# Mutating an antibody Fv against ribosome-binding factor A

The Fv covers β-strands of bacterial ribosome-binding factor A, along with neighbouring helices and loops, a surface that mixes charged and hydrophobic side chains. All structures and outcomes here are model predictions, and experiments might show otherwise.

Target: MSGHRAERVSDALRAVIAELLAREIKDPRVGMVTLTAVEMTPDLKHARVFFSCLGDDAAHERTLAGLRSARGFIKAQATRQLGLRFAPDITFVFDPSLERAERLAVLLREDDQAHQVNDARVGEPPTDVDAPLAIKPRD

Starting Fv: VH: EVKLVESGGGLVQPGGSLKLSCAASGITLSDSSMSWVRQTPEKRLEWVAYIMSNGGRTYYPDTVKGRFTISRDNAKNSLYLQMSSLRSEDTAMYYCARSGSVSSSPDYMDVWGAGTTVTVSS VL: DIQMTQSPSSLSASLGGKVTITCKASQDIDDNLAWYQHKPGKGPRLLIQYASTLQPDIPSRFTGSGSGRDYSFSISNLEPEDIAIYYCLQLGPIRTFGGGTQLEIK

Here is the predicted structure of the unmutated complex.
């Protein structure tokens, strides 16, 4: 039963944070970030916010730095907007699943174009492209 | 009273197969995601498999992907690891672990078994 | 994948003393880090999550700190039961452990 409440709050928290990043937070380091999931503990005291962005390791670290700089504002606004009695501790987790899925999609498009000429062996997506969907975006 | 017990370890030749089992008592596995973690002879810990509570998704690091299959039988309160194409570097103590009893999945592994030994040697 | 460099690989200390173990991540992990204790014949035991949050049954003489890429774990008032191997774990979707630290009491 408590898992349903944490799941609902996680979904709502994801939506609030996404809107704050899009409309309220002016740090250019977070302009290209995508939230893939939010997972809260059942006691609602901790939230892990999964994010994705394209680029190299330096780009990922710049994005994380922007998210960290906005953490206090995010906590305060999310607590207010959701009516939480405690401001959850928030940690950000880089999620490579969007980057890996997009890389595979690019490789599959290149293979399909090449195979349209000579070979049709590439029709079976690898299971690792669907990697850790426990952290996948909700709605 | 919460307990996870691994079994099915043993000696196997390279290229061989082995199936590990993990039986739970004092907890219900159906609400938890589960992992297998191994400790090598050099005392390094490596995560090797993850499965969601409903069995819908599984994940593996590249080192075992395609060779290992994690599965669960929630009716039997049990977790499994099917290992194939075994290599000498798969020699380790294998632990099952439950994630997220208080935390969200796929979070911290907070309940662990005592392990079962797999030796891959010719 | 994120690599965790844990040091030292072994250390020895006196009863009642204090030890500190460090882990350095290859990239910023924003406190998504746990510390585990592992004794022979048993499975690992979760001590600390989110870099600094003690599990409910863990004594306050265990502490965790750090941020970004650099994390520390300390045990104060060492007791004989603290002889173990200690590991950090980063908690991204692909999990990786530090190399471990063997603690001995002299």
């Amino acid at each position: 039963m408590s898992g349903h409440r944490a799941e609902r709050v996680s979904d709502a928290l994801r939506a609030v944070i996404a809107e704050l990043l899009a409309r309220e937070i002016k740090d250019p380091r977070v302009g290209m970030v995508t939230l893939t999931a939010v997972e809260m503990t059942p006691d609602l005291k901790h939230a892990r916010v999964f994010f994705s962005c394209l680029g190299d390791d330096a780009a990922h670290e710049r994005t994380l730095a922007g998210l960290r700089s906005a953490r206090g504002f995010i906590k305060a606004q999310a607590t207010r907007q959701l009516g939480l009695r405690f401001a959850p501790d928030i940690t950000f987790v880089f999620d490579p699943s969007l980057e890996r899925a997009e890389r595979l999609a690019v490789l599959l498009r290149e293979d399909d174009q090449a195979h349209q000429v000579n070979d049709a062996r590439v029709g079976e997506p690898p299971t690792d492209v669907d990697a850790p969907l426990a952290i996948k975006p909700r709605d | 009273e919460v307990k996870l017990v691994e079994s099915g370890g043993g000696l196997v030749q390279p290229g061989g197969s082995l199936k590990l089992s993990c039986a739970a008592s004092g907890i219900t596995l159906s609400d938890s995601s589960m992992s297998w973690v191994r400790q090598t002879p050099e005392k390094r810990l490596e995560w090797v498999a993850y499965i969601m509570s409903n069995g819908g998704r599984t994940y593996y690091p590249d080192t075992v992907k395609g060779r290992f299959t994690i599965s669960r039988d929630n009716a039997k309160n049990s977790l499994y690891l099917q290992m194939s194409s075994l290599r000498s570097e798969d020699t380790a103590m294998y632990y099952c672990a439950r994630s997220g009893s208080v935390s969200s999945s796929p979070d911290y592994m907070d309940v662990w078994g005592a392990g079962t030994t797999v030796t891959v040697s010719s | 994948d994120i690599q965790m460099t844990q040091s030292p690989s072994s250390l020895s200390a006196s009863l009642g003393g204090k030890v500190t173990i460090t882990c350095k991540a290859s990239q910023d992990i924003d406190d998504n880090l746990a510390w585990y204790q592992h004794k022979p014949g048993k499975g690992p035991r979760l001590l600390i999550q989110y870099a600094s949050t003690l599990q409910p049954d863990i004594p306050s003489r265990f502490t965790g700190s750090g941020s970004g890429r650099d994390y520390s774990f300390s045990i104060s008032n060492l007791e004989p039961e603290d002889i173990a191997i200690y590991y950090c774990l980063q908690l991204g979707p692909i999990r990786t452990f530090g190399g471990g630290t063997q603690l001995e009491i002299k």

Numbering is sequential within each chain. Binder residues are marked VH or VL; unmarked residues are the target's. Each trial mutates the reference, the best design so far.

## Trial 1

VH R57N with VH D107P is predicted to be deleterious. VH 57, in CDR-H2, loses its salt bridge to D130. In CDR-H3, proline still rests against R48 but cannot pair with its charge as aspartate does. The Fv shifts, and either lost bridge could contribute.

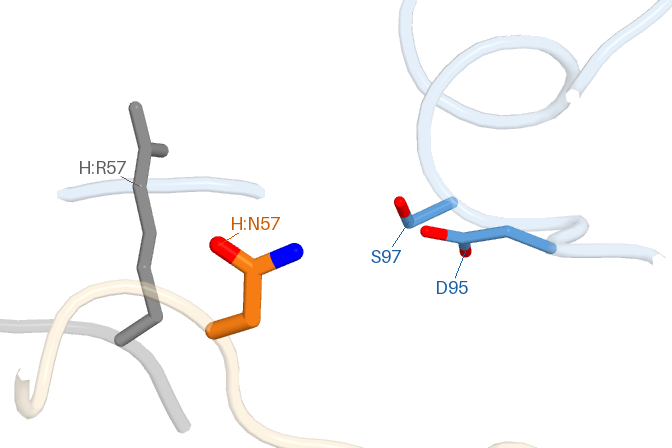
VH R57N near D95 and S97, with the old binder overlaid on the new pose (old side chain gray, new orange, target blue). In every panel, a dashed line is a polar contact in that particular model; some don't hold up in repeat predictions, and the text doesn't count them.

## Trial 2

VH T58K, VH S105P and VL Q55L improve predicted binding, giving a new reference. These positions, in CDR-H2, CDR-H3 and CDR-L2, make no stable target contact before or after. The pose moves, but the contacts do not explain the gain.

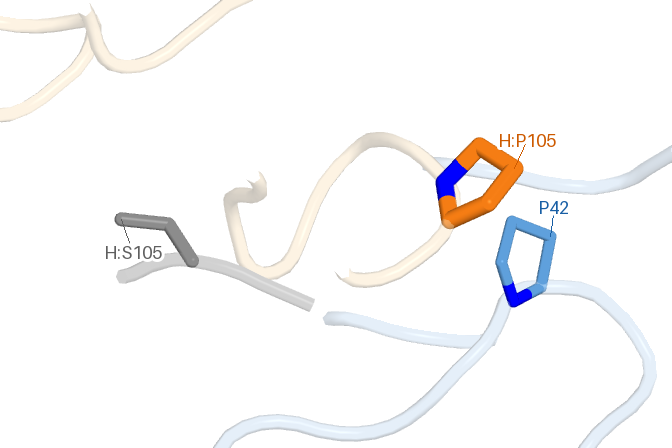
VH S105P near P42, with the old binder overlaid on the new pose.

## Trial 3

With VL I29W, VL D30Q and VL P93L, predicted affinity falls sharply, and the Fv cannot be placed reliably. In the reference, VL D30 of CDR-L1 forms salt bridges with R68 and R71 and hydrogen-bonds to the F92 backbone. Glutamine lacks that charge. Tryptophan may also crowd the loop, while leucine replaces a CDR-L3 proline lying against target F50 and D95.

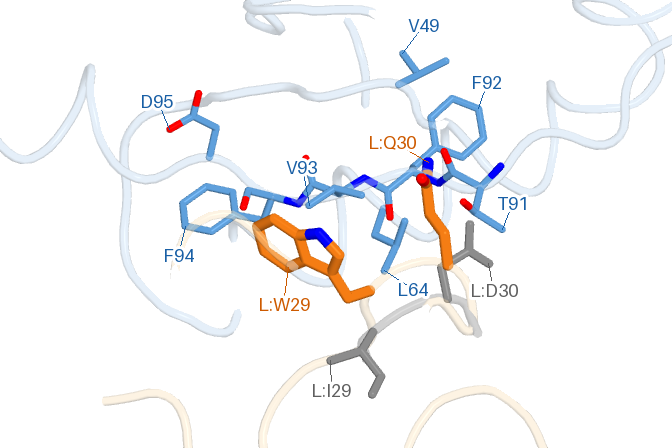
VL D30Q and VL I29W overlaid on the earlier pose, near L64, T91 and F92.

## Trial 4

VH S99T with VH M109K outperforms the reference in silico and replaces it. Neither CDR-H3 position engages the target before or after, so the effect is probably indirect. As the Fv shifts, VH Y50 gains a hydrogen bond to E39 and VH M52 settles against A37 and E39. VH P106 leaves T41, and VL N32 loses its hydrogen bond to R48.

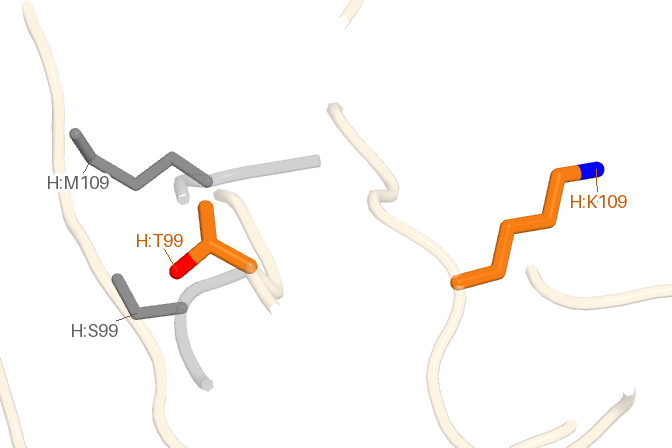
VH S99T and VH M109K, with no target residue close enough to draw.

## Trial 5

VH Y59F, VL I29L and VL D30G are predicted to be strongly harmful together, leaving no dependable pose. Phenylalanine lacks the hydroxyl with which VH Y59 can hydrogen-bond to D95. Glycine removes both the charge facing R68 and R71 and the packing against L64 and T91. Either loss may matter.

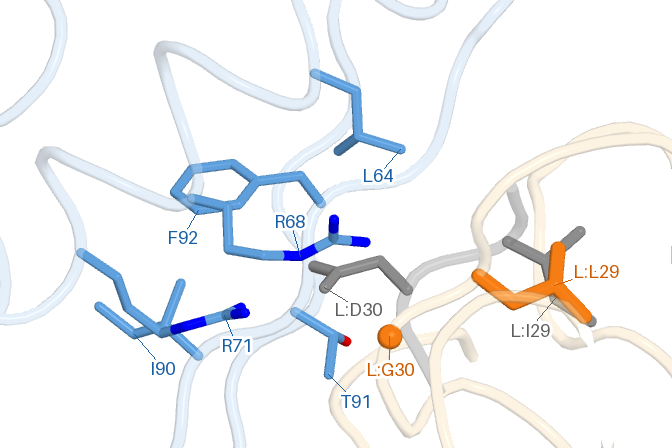
VL D30G and VL I29L overlaid on the earlier pose, near L64, R68, R71 and F92.

## Trial 6

Predicted binding is reduced by VH Y50F, VH S104T and VL G92N. The CDR-L3 asparagine makes fuller contact with V93, but VH 50 loses its hydrogen bond to E39 and VH 104 no longer grazes D43. The shifted pose also draws VH M52 off A37 and E39, suggesting that losses along this strand outweigh the new packing.

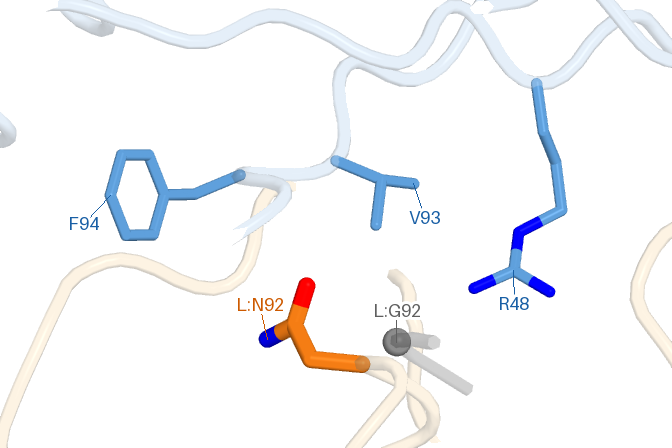
VL G92N with R48, V93 and F94.

## Trial 7

The variant carrying VH G55R, VL Q27R and VL D30E underperforms by a wide margin in silico, and its placement is uncertain. Glutamate keeps the charge at VL 30, but its extra length may spoil the fit with R68, R71 and F92. The added arginines could also interfere, particularly at VL 27, where glutamine lies against E61.

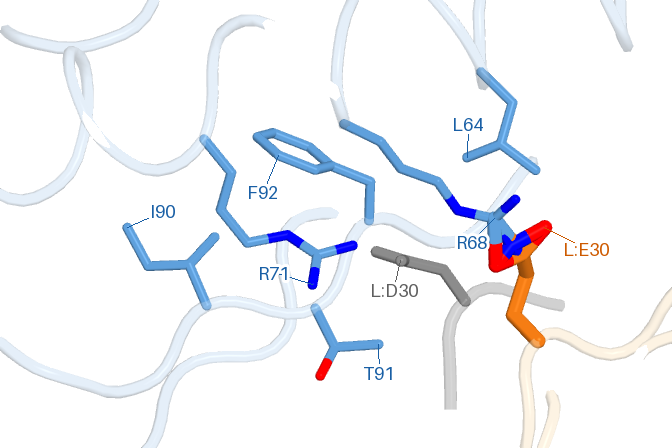
VL D30E with L64, R68, R71 and F92.

## Trial 8

VH P105S is predicted to be beneficial and enters the reference. Neither residue contacts the target steadily, although VH Y59 now meets V129. Restoring serine may let CDR-H3 relax, and it suggests that proline is not the source of the gain in trial 2.

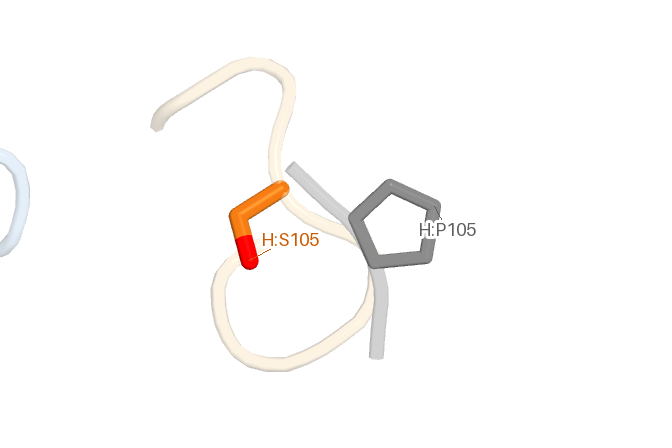
VH P105S, with the old binder overlaid on the new pose and no target residue close enough to draw.

## Trial 9

With VH S101L, VH S103N and VL Y50F, predicted affinity rises, and all are carried forward. The CDR-H3 serines only brush the target, whereas leucine lies across E39, M40, T41 and R48, and asparagine rests on D43. VL 50, in CDR-L2, stays against H46 and R48, and VL N32 regains its hydrogen bond to R48. Fuller packing plausibly explains the gain, though no mutation is isolated.

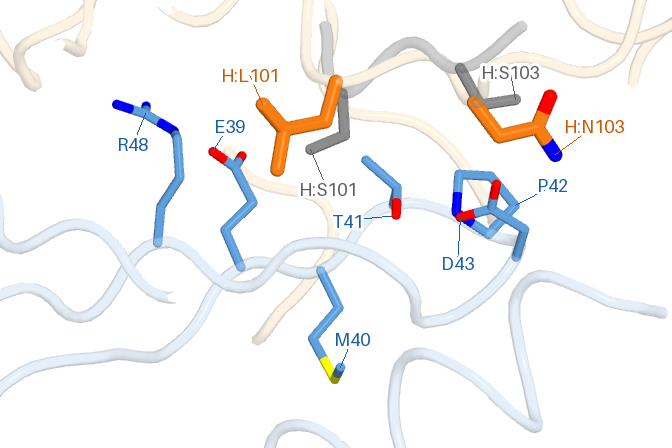
VH S101L and VH S103N with E39 through D43 and R48.

## Trial 10

Combining VH M52L, VH R57N and VL F50Y reduces predicted binding. Branched leucine only skims the target patch of A37, E39 and F50 that flexible methionine covers. VH R57 by now forms a salt bridge with D95 and a hydrogen bond with S97, and the shorter, neutral asparagine keeps neither. The ring at VL 50 retains its contacts, so the CDR-H2 changes seem the likelier cause.

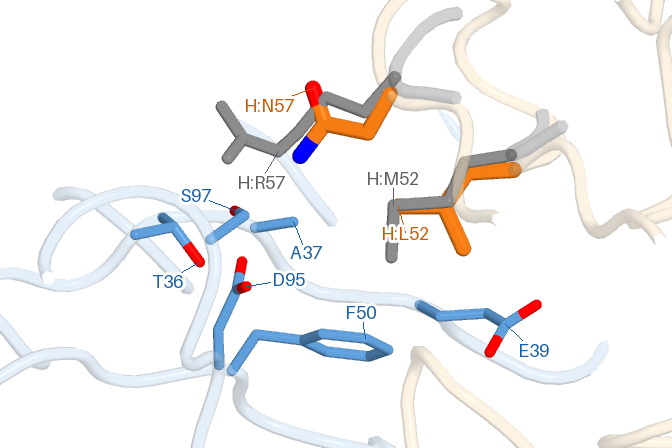
VH R57N and VH M52L with target A37, E39, F50, D95 and S97.

## Trial 11

Together, VH K58T, VH N103G and VL F50Y are predicted to be deleterious. Glycine gives up most of the contact with D43, and tyrosine keeps H46 but loses R48. VH 58 remains out of contact, yet neighbouring VH R57 loses its bond to S97, while VH L101 withdraws from E39 and M40. The cost may be spread across these sites.

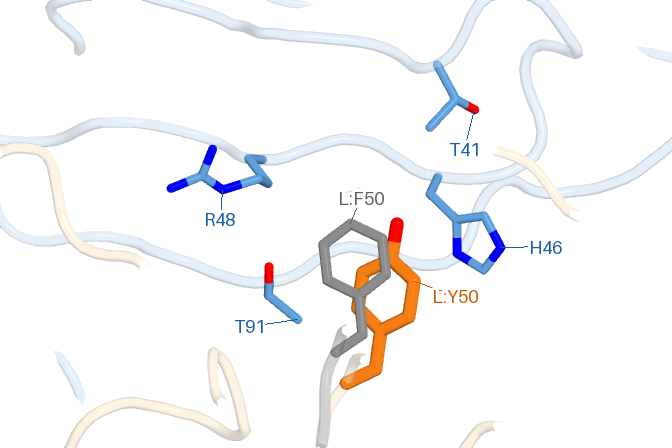
VL F50Y with T41, H46, R48 and T91.

## Trial 12

VH N103Q, VL D30E and VL N32P greatly reduce predicted binding, and no reliable pose emerges. Proline cannot reproduce the hydrogen bonds of VL N32 to R48, T91 and the F92 backbone, and may distort CDR-L1. The other mutations lengthen side chains that already reach their partners, D43 for VH 103 and R68 and R71 for VL 30.

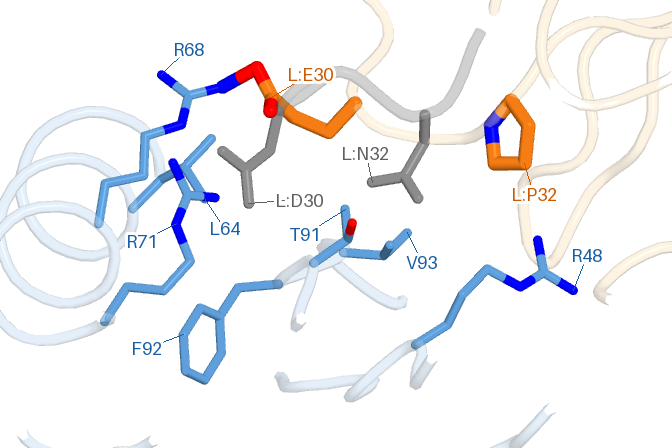
VL D30E and VL N32P with R48, R68, R71, T91 and F92.

## Trial 13

Predicted affinity falls steeply with VH M52N and VL D30L, leaving the binding mode unresolved. Leucine resembles aspartate in shape but offers R68 and R71 no countercharge. Asparagine puts a short polar group where methionine covers target A37 and F50. Both changes plausibly contribute.

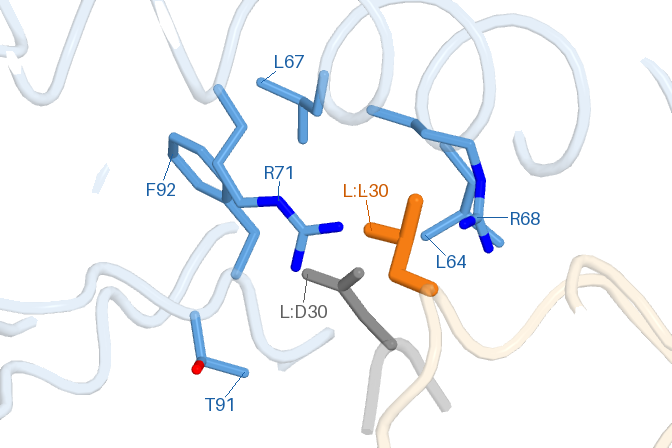
VL D30L with L64, R68, R71 and F92.

## Trial 14

The combination of VH D31I, VL D28G and VL L91K underperforms in silico. In CDR-H1, isoleucine trades a hydrogen bond to the M1 backbone for packing against H4. Glycine at VL 28 keeps the backbone bond to E61 but loses L64 and the R68 salt bridge. Lysine at VL 91 brings a probably repulsive charge beside R48, and the backbone bond to that residue disappears.

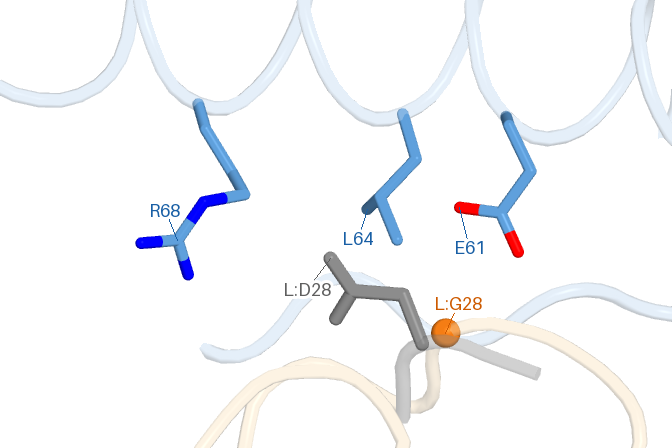
VL D28G with E61, L64 and R68.

## What the target favors

The best design comes from trial 9, with a confidently modelled interface and predicted binding much improved over the start. It carries VH T58K, VH S99T, VH S101L, VH S103N, VH M109K, VL Y50F and VL Q55L.

Final Fv: VH: EVKLVESGGGLVQPGGSLKLSCAASGITLSDSSMSWVRQTPEKRLEWVAYIMSNGGRKYYPDTVKGRFTISRDNAKNSLYLQMSSLRSEDTAMYYCARTGLVNSSPDYKDVWGAGTTVTVSS VL: DIQMTQSPSSLSASLGGKVTITCKASQDIDDNLAWYQHKPGKGPRLLIQFASTLLPDIPSRFTGSGSGRDYSFSISNLEPEDIAIYYCLQLGPIRTFGGGTQLEIK

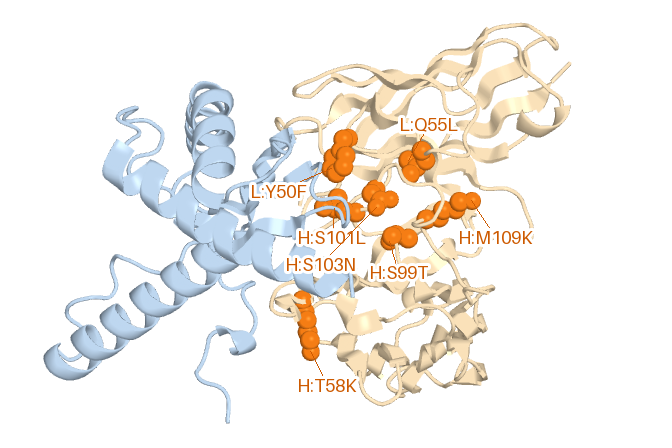
The final complex, with the target pale blue, the binder pale orange and side chains that differ from the start as orange spheres.

In VL, the predictions favor aspartates at VL 28 and VL 30 facing the basic patch around R68, asparagine at VL 32 bonding to T91 and F92, and an aromatic ring at VL 50 against H46 and R48. Every variant replacing VL D30 fares far worse, even with glutamate, although each also carries other mutations.

In VH, they favor tyrosines at VH 50 and VH 59 for hydrogen bonds to E39 and D95, methionine at VH 52 over A37, and arginine at VH 57 beside D95. Leucine at VH 101 and asparagine at VH 103 cover the stretch from E39 to D43.

The predictions argue against proline at VH 105 and, less directly, against proline at VL 32, added positive charge beside R48, and trimming contacting side chains to glycine.